The starting design was a minibinder of 63 residues, set against a putative two-component response regulator from Rhodospirillales. The target sequence may represent a single domain of that protein.

Target: MKRESTGRRVLVIEDEMMVAMGLEMALEDAGYDVVGPFGRLDQALDAACNERMDVALLDVNVRGEDIFPVADILAARGIPYVFLTGYGRDILPARFGSGRILSKPFQAIQLVAAVRELTA

Starting design: LSEAEKAHIRRLVEELYRIHMEGPKSGEEAEAYVRINEELWRAKDASAVAHQVIKAVPREGAQ

Structure prediction before any mutation:
């Protein structure tokens, strides 16, 4: 059974294109529209400022640069986000201490569940 | 994008996909993976071509 569109838009920031495409496919299969995916920090900053989205998935490290300025912009806009990290919570600045994390590696079902919870 | 540019991007995506699925078999392949990945993100239309290429492959190894 095909899943119906939710009408929700998900920003995806991930610097490894194959991973980014896999995230996009999982989200599209679950009925979400993907903003991006984007693999560069400049693209991520532009999208955070200028694109409409309901939730964001943010890889913590984009080509050796930190995603945290992007998260700051989204926080100012009131847009929920999830950090994708292989290092756990300890790498997050204190201002994101209670932020939601998905630890790599994660399954597509975990990703979709997090997005669904935040877009409900 | 021209047809030549699309064909170039397609070849890069196919190589990126292969290395991703199989893992790099040498340091040279690991370096090529990084280089190809960076090149693909530089082009604004590359993700659209990449999306078409990846969707044509069976869904093995999707995250």
């Amino acid at each position: 059974m095909k899943r119906e569109s939710t009408g929700r838009r998900v920003l995806v920031i991930e610097d490894e294109m194959m991973v980014a495409m896999g995230l996009e496919m999982a989200l599209e299969d679950a009925g979400y529209d993907v903003v991006g995916p984007f693999g560069r920090l400049d693209q991520a900053l532009d999208a955070a400022c200028n694109e409409r989205m309901d939730v964001a998935l943010l890889d913590v490290n984009v080509r050796g640069e930190d995603i945290f300025p992007v998260a700051d912009i989204l926080a100012a806009r009131g847009i929920p986000y999830v950090f994708l990290t292989g290092y756990g919570r300890d790498i997050l600045p204190a201002r994101f201490g209670s932020g939601r994390i998905l630890s790599k590696p994660f399954q597509a079902i975990q990703l979709v569940a997090a997005v669904r919870e935040l877009t409900a | 994008l021209s047809e030549a540019e699309k064909a170039h991007i397609r070849r890069l995506v196919e190589e990126l996909y292969r290395i991703h699925m199989e893992g790099p078999k040498s340091g040279e392949e690991a370096e090529a993976y990084v280089r190809i990945n960076e090149e693909l993100w530089r082009a604004k239309d590359a993700s659209a071509v990449a999306h078409q290429v990846i969707k044509a492959v069976p869904r093995e190894g999707a995250q």

All structures and changes in binding described here were predicted by computation, and none was measured.

The binder met the target with three helices. From the first, Leu16, Tyr17 and His20 gathered around the target's Met18. On the second, Tyr33 hydrogen-bonded to the target's Glu16, Asn37 hydrogen-bonded to the backbone of Asp15 and Met17, and Leu40 rested against Met17. The binder's Trp41 donated a hydrogen bond to the Asp15 backbone and lay against the target's Asp15, Met17, Ala20 and the loop from Pro37 to Arg40.

The third helix ran along a methionine-rich helix of the target. The binder's His51 touched Met21 and Glu24, Ile54 touched Met18 and Met21, and Lys55 formed a salt bridge with Glu28. Arg59 leaned on the target's Met25 and paired with Asp29.

Each trial was made from, and compared with, the best design up to that point, called the parent sequence.

## Trial 1: Trp41His

Predicted binding by the Trp41His variant fell far behind that of the parent sequence. Histidine retains an aromatic ring and an NH group, but it is smaller and more polar than tryptophan. It probably could not span the target's surface from Met17 to the Pro37 loop, and the binder no longer had a reliable modelled position.

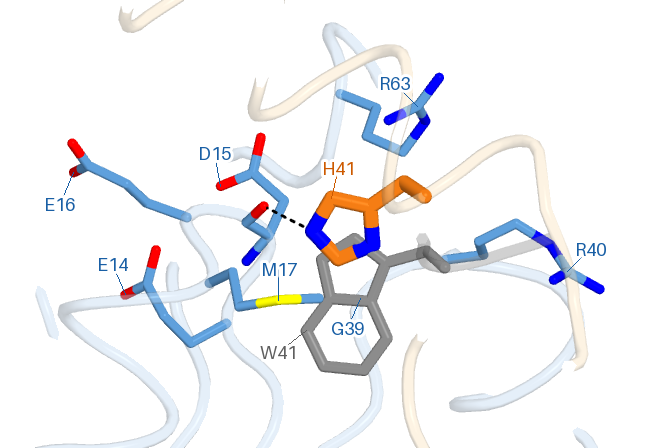
Trp41His near the target's Asp15, Met17, Gly39 and Arg40, with the old side chain in gray, the new one in orange and target residues in blue. These views use one predicted model apiece and draw its polar contacts as dashes; the description keeps to bonds found in a majority of the models.

## Trial 2: Trp41Thr

The verdict on Trp41Thr was much poorer predicted binding. The complex could not be modelled with confidence. Threonine's short, branched side chain was unlikely to reach the target's Asp15 backbone or replace the broad face of the indole ring.

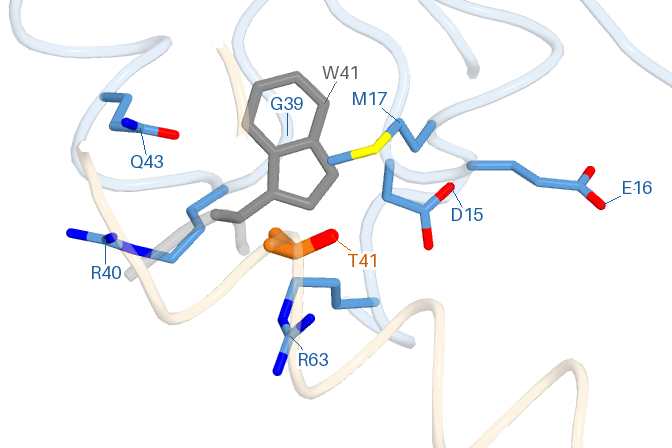
Trp41Thr with the target's Asp15, Met17, Gly39 and Arg40.

## Trial 3: Trp41Gly

With Trp41Gly, the binder was expected to bind far worse. Its placement became uncertain. Glycine left no side chain to cover the target's Met17 and neighboring loops, and its flexibility may also have loosened the binder's second helix.

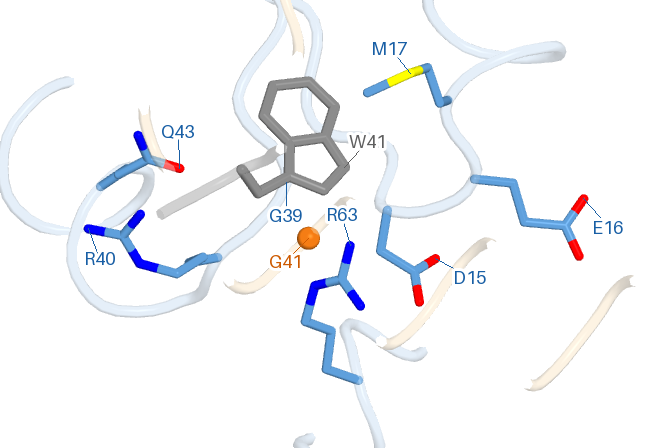
Trp41Gly beside the target's Asp15, Met17 and Gly39.

## Trial 4: Ile54Met

Once Ile54Met was introduced, the design was predicted to bind about as tightly as before. Methionine touched the target's Met18 and Met21 just as isoleucine had, suggesting that either hydrophobic shape suited this patch. The binder's His51 gained a hydrogen bond to the target's Glu28 without evident benefit, and the swap was not kept.

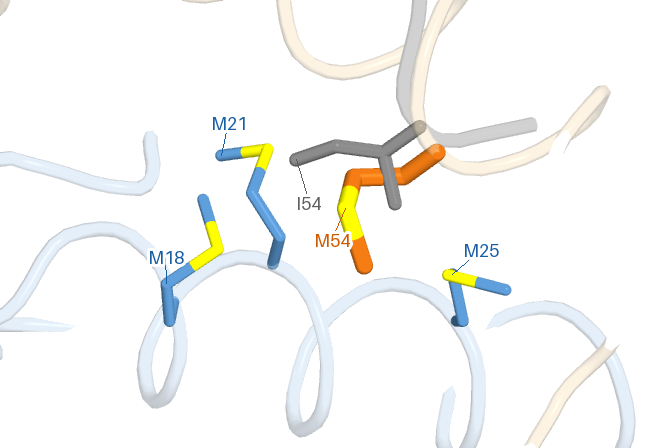
Ile54Met with the target's Met18, Met21 and Met25.

## Trial 5: Leu40Gln

The Leu40Gln variant showed a large loss of predicted affinity. Leucine had given the target's Met17 a nonpolar neighbor, and with glutamine no dependable binding arrangement emerged. A likely reason is that an amide gives up hydrogen bonds to water when buried, and methionine offers little in return.

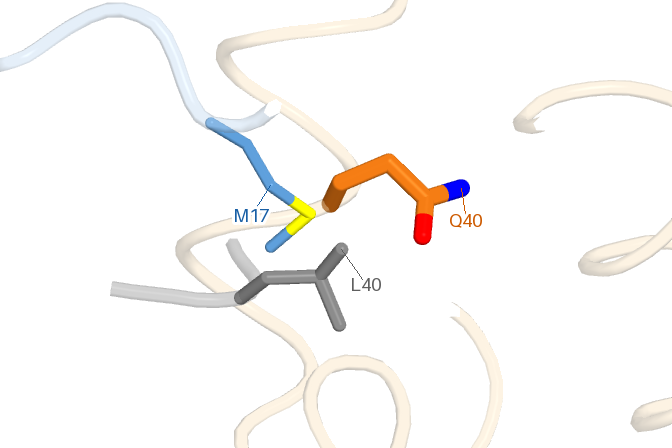
Leu40Gln next to the target's Met17.

## Trial 6: Ile54Asn

Modelled binding by the Ile54Asn variant trailed that of the parent sequence. Where isoleucine had met the target's Met18 and Met21, asparagine made no lasting contact. The binder shifted, and its His51 came away from Met21. Given that methionine had been tolerated, position 54 appeared to need hydrophobic bulk more than a particular shape.

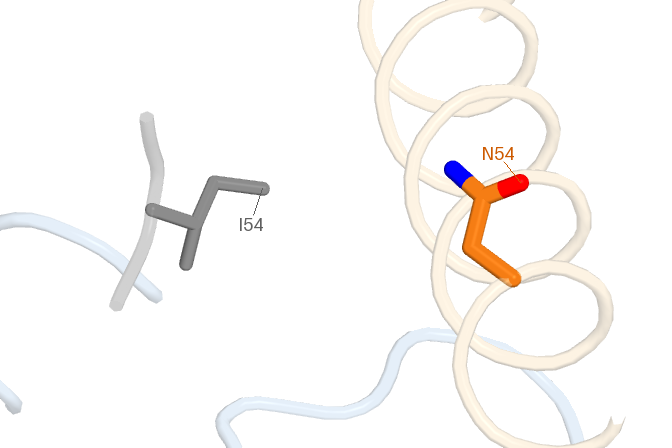
Ile54Asn, with the old binder laid onto the new pose and no target residue near enough to be drawn.

## Trial 7: Trp41Tyr

For Trp41Tyr, the computed result was poorer binding. Tyrosine stayed against the target's Asp15, Met17, Phe38 and Gly39, but its hydrogen bond went to the backbone of Glu14 instead of Asp15. Contact with Ala20, Pro37 and Arg40 was lost, as was the bond from the binder's Tyr33 to the target's Glu16. The six-membered ring seemed to fill the site only partly, though it did less harm than histidine.

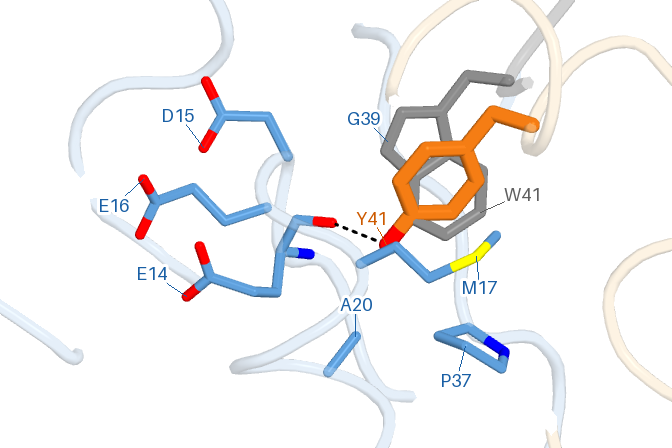
Trp41Tyr among the target's Glu14, Asp15, Met17, Ala20, Pro37 and Gly39.

## Trial 8: Trp41Ala + Ala50Leu + His51Thr + Lys55Pro

With Trp41Ala + Ala50Leu + His51Thr + Lys55Pro, the binder was predicted to bind much worse. No trustworthy pose was found. The swaps removed the indole, enlarged a residue that had only grazed the target's Met17, and replaced side chains that had met Met21, Glu24 and Glu28. Proline also tends to disrupt helices. Earlier trials suggested that losing Trp41 could have been enough, but the effects could not be separated.

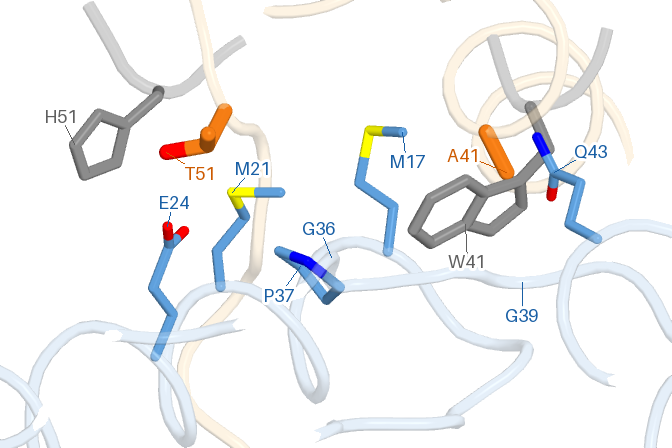
Trp41Ala and His51Thr, with the variant laid onto the earlier design's pose near the target's Met17, Met21, Glu24 and Pro37.

## Trial 9: Trp41Gln

After Trp41Gln, the design became a far weaker binder in the prediction. Its position on the target was unresolved. Glutamine can donate a hydrogen bond, as the indole had to the target's Asp15 backbone, but that ability apparently could not compensate for the missing aromatic surface.

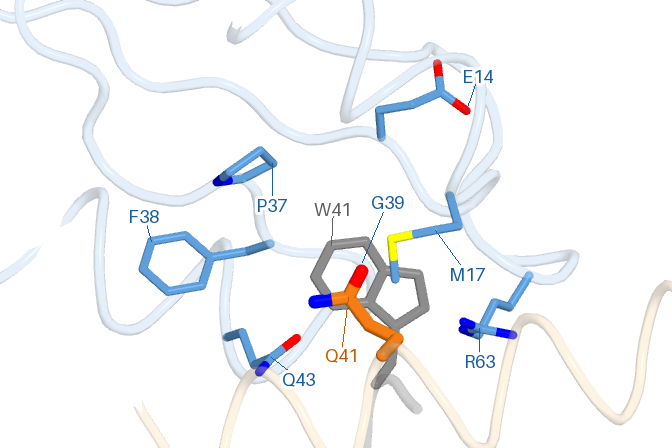
Trp41Gln with the target's Met17, Pro37, Phe38 and Gly39.

## Trial 10: Trp41Phe

The Trp41Phe variant lost predicted affinity. Phenylalanine lay against the target's Asp15, Glu16, Met17, Phe38 and Gly39, but made no hydrogen bond and missed Ala20, Pro37 and Arg40. Tyrosine had also fallen short despite making a hydrogen bond, so tryptophan's advantage probably owed much to the reach of its fused rings.

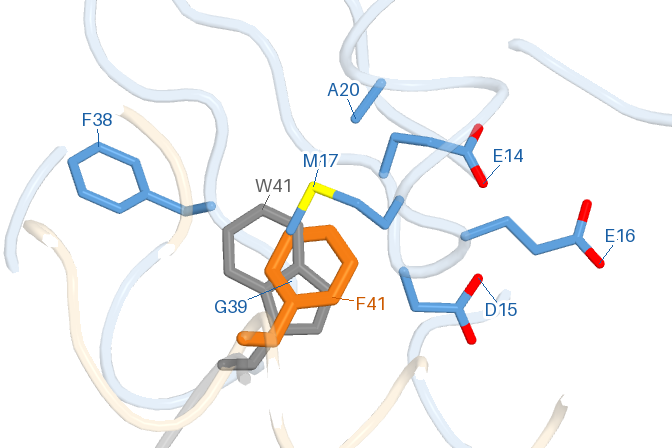
Trp41Phe among the target's Asp15, Glu16, Met17, Ala20, Phe38 and Gly39.

## Trial 11: Arg42Pro

Computed binding by the Arg42Pro variant fell below that of the parent sequence. The binder's arginine had only brushed the target's Arg40, so lost contact hardly explained the result or the uncertain pose. Proline lacks the backbone NH that a helix relies on, and it may have distorted the turn carrying Trp41.

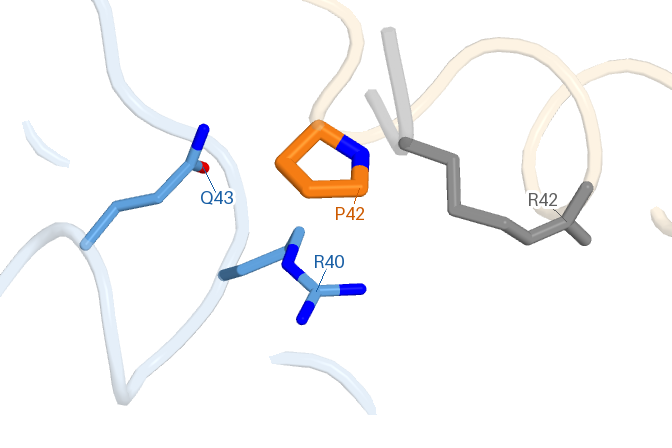
Arg42Pro, with the variant laid onto the earlier design's pose beside the target's Arg40 and Gln43.

## Trial 12: Trp41Ser

Trp41Ser came out with much poorer predicted binding. The binder could not be placed reliably. As with threonine, a small hydroxyl-bearing side chain presumably left bare the surface that tryptophan had covered between the target's Met17 and Pro37 loop.

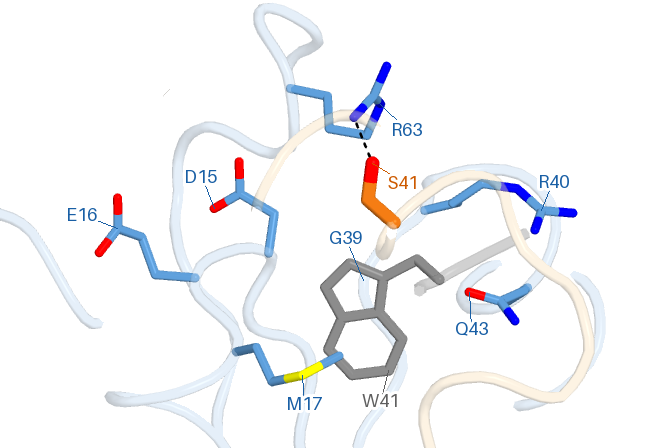
Trp41Ser near the target's Asp15, Met17, Gly39 and Arg40.

## Trial 13: Glu38Tyr

With Glu38Tyr in place, the binder was expected to bind worse. The modelled complex became doubtful, although the glutamate had made only marginal contact with the target's Arg63. Its negative charge may have helped even at a distance, or the bulky ring may have fitted badly. The contacts did not settle the question.

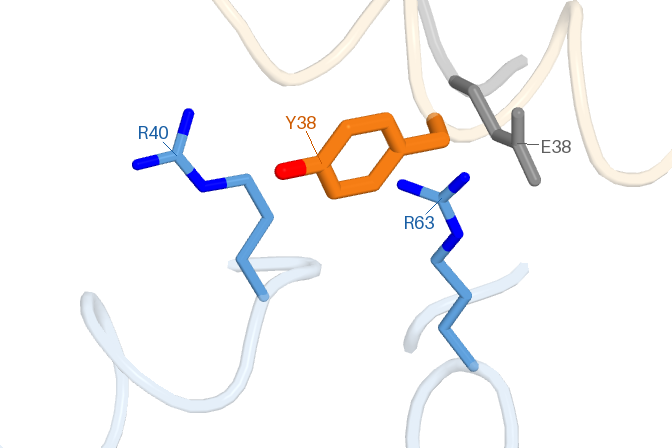
Glu38Tyr with the target's Arg40 and Arg63.

## Trial 14: Leu40Glu

Once Leu40Glu was made, the design was predicted to be a much weaker binder. As with glutamine, no convincing pose remained. Burying a carboxylate against the target's Met17 would be costly, and since the neutral amide had also fared badly, the shared problem was probably the loss of a hydrophobic partner for that methionine.

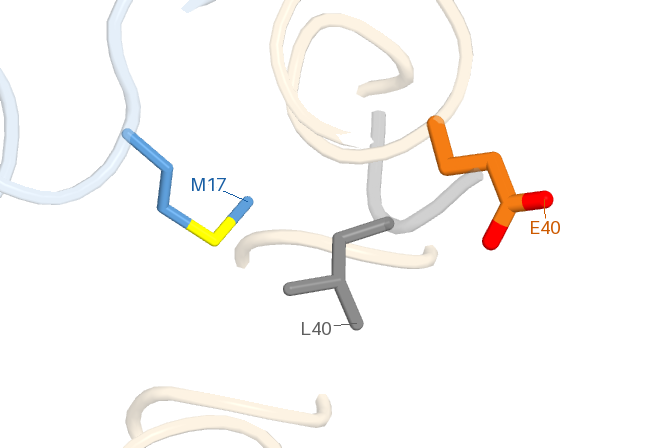
Leu40Glu, with the variant laid onto the earlier design's pose next to the target's Met17.

## Trial 15: Arg59Glu

The Arg59Glu variant showed a large gain in predicted affinity and became the parent sequence. Glutamate still lay against the target's Met25 but gave up the salt bridge with Asp29, so the local contacts did not explain the gain.

Elsewhere, the binder's Lys44 gained a hydrogen bond to the backbone of the target's Pro37, and its Asp45 gained one to Gln43. The binder's Ile54 traded Met18 for Met17. The benefit may have come from these adjustments, which anchored the second helix more extensively.

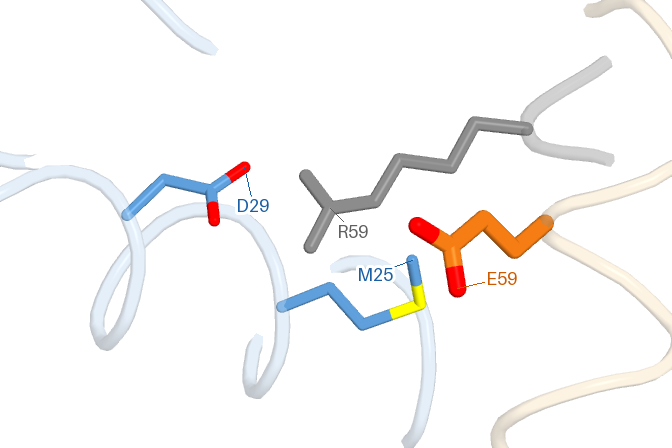
Arg59Glu beside the target's Met25 and Asp29.

## Trial 16: Tyr17Phe

Predicted binding by the Tyr17Phe variant resembled that of the parent sequence. Both rings rested on the target's Met18, suggesting that the hydroxyl added little. The binder's Pro58 lost a contact with Met18 at no clear cost. Tyr17 was retained.

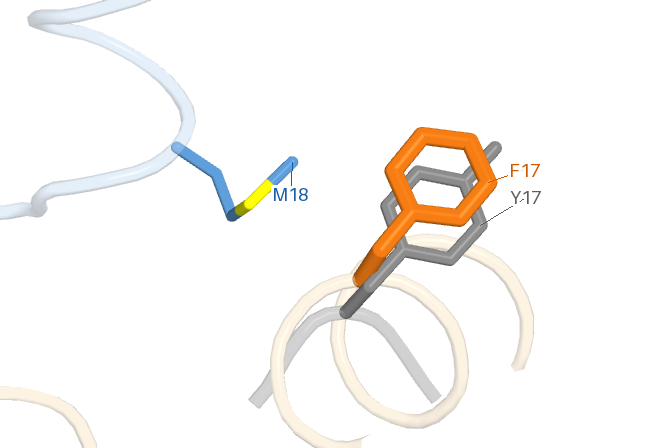
Tyr17Phe against the target's Met18.

## Trial 17: Ala4Glu + His8Tyr + Leu16Ile + Glu59Arg

The outcome for Ala4Glu + His8Tyr + Leu16Ile + Glu59Arg was improved predicted binding, and all four swaps were carried forward. Binder positions 4 and 8 had no persistent contact with the target before or after. Ile16 kept leucine's contact with the target's Met18 but not with Met17, and the binder's Pro58 slipped off Met18. The restored Arg59 lay against the target's Met21, whereas glutamate had touched Met25.

These contacts offered no clear explanation, and no single swap could be credited. Arginine's return did show that the earlier predicted gain could be exceeded without a negative charge at position 59.

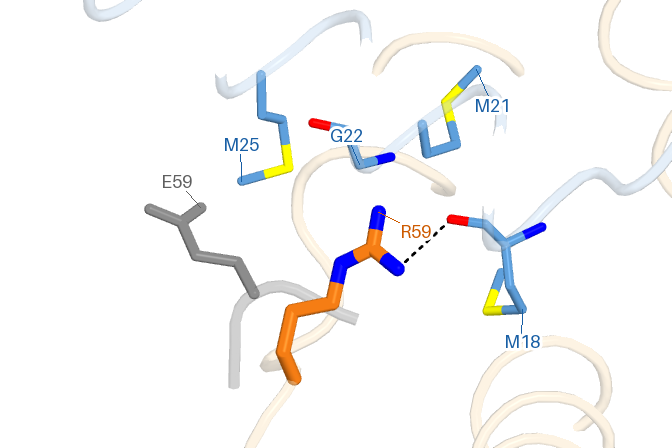
Glu59Arg with the target's Met18, Met21, Gly22 and Met25.

## Trial 18: Glu38Arg

If Glu38Arg was made, the binder was predicted to bind far worse. In this parent sequence, Glu38 formed a salt bridge with the target's Arg63, and the swap put two positive charges side by side. The binder shifted, its Lys44 losing the bond to the target's Pro37 and its Asp45 losing both Arg40 and Gln43.

New contacts, from the binder's Trp41 to the target's Arg40 and from Ala50 to Met17, did not compensate. Tyrosine had been less damaging in an earlier background, which was consistent with repulsion adding to the cost of losing the acid.

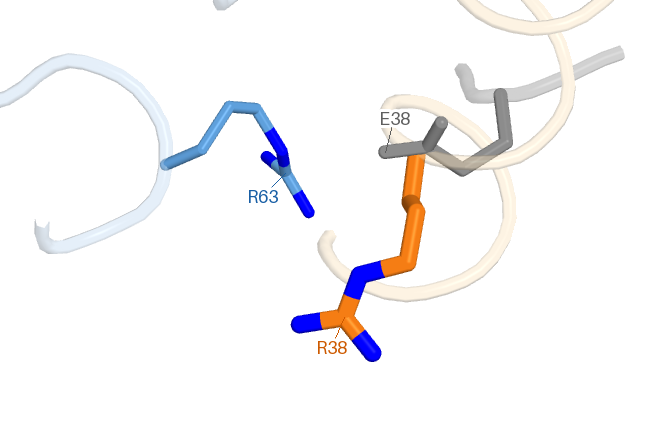
Glu38Arg next to the target's Arg63.

## Trial 19: Pro58Tyr

With Pro58Tyr introduced, the design became a tighter binder in the prediction, and the swap was kept. Proline had made no consistent contact in this parent sequence, whereas tyrosine spread across the target's Met18, Met21, Gly22 and Met25. Glycine's lack of a side chain probably left room for a flat ring among the methionines, and removing proline may also have steadied the third helix.

The binder's Arg59 now formed salt bridges with the target's Glu28 and Asp29, and Ala62 reached Met25, while His51 left Met21.

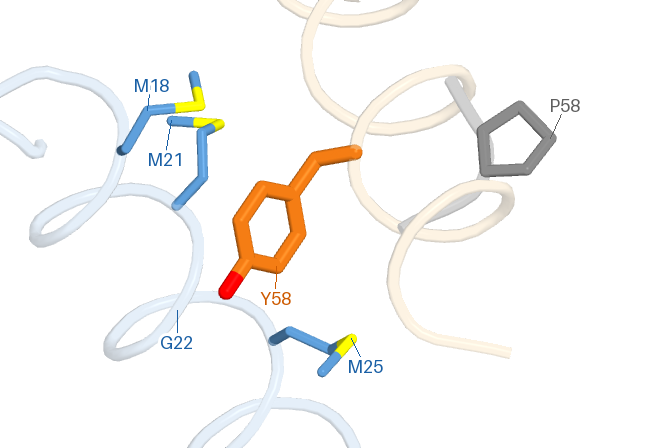
Pro58Tyr, with the old binder laid onto the new pose, among the target's Met18, Met21, Gly22 and Met25.

## The final design and what the target wants

The best design overall came from trial 19, and its predicted binding was far better than that of the start, with a confidently modelled interface. Its net changes were Ala4Glu + His8Tyr + Leu16Ile + Pro58Tyr.

Final design: LSEEEKAYIRRLVEEIYRIHMEGPKSGEEAEAYVRINEELWRAKDASAVAHQVIKAVYREGAQ

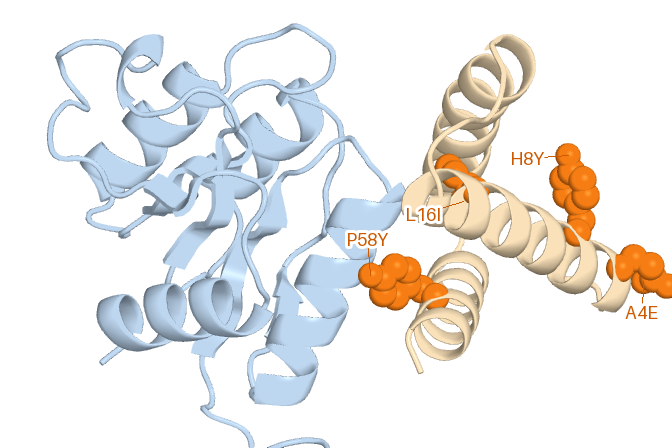
The whole final complex, with the target in pale blue, the binder in pale orange and the side chains that differ from the start as orange spheres.

The predictions favored tryptophan at binder position 41, covering the target's Met17 and Pro37 loop and hydrogen-bonding to the Asp15 backbone. Phenylalanine and tyrosine were inferior, and smaller or more polar residues much more so. The target's methionines called for hydrophobic or aromatic partners: leucine at 40, isoleucine or methionine at 54, tyrosine or phenylalanine at 17, and tyrosine at 58.

Around that core, the predictions favored glutamate at binder position 38, facing the target's Arg63. The best model also paired the binder's Asp45 with Arg40 and Gln43, and its Lys55 and Arg59 with the acidic stretch of Glu24, Glu28 and Asp29, although the preferred charge at 59 remained unsettled. Hydrogen bonds from the binder's His20, Tyr33, Asn37, Lys44 and His51 supported the interface but were not tested individually.

The changes to avoid, according to the predictions, were any shrinking of Trp41, polar side chains at 40 or 54, arginine or tyrosine at 38, and proline at 42 within the second helix.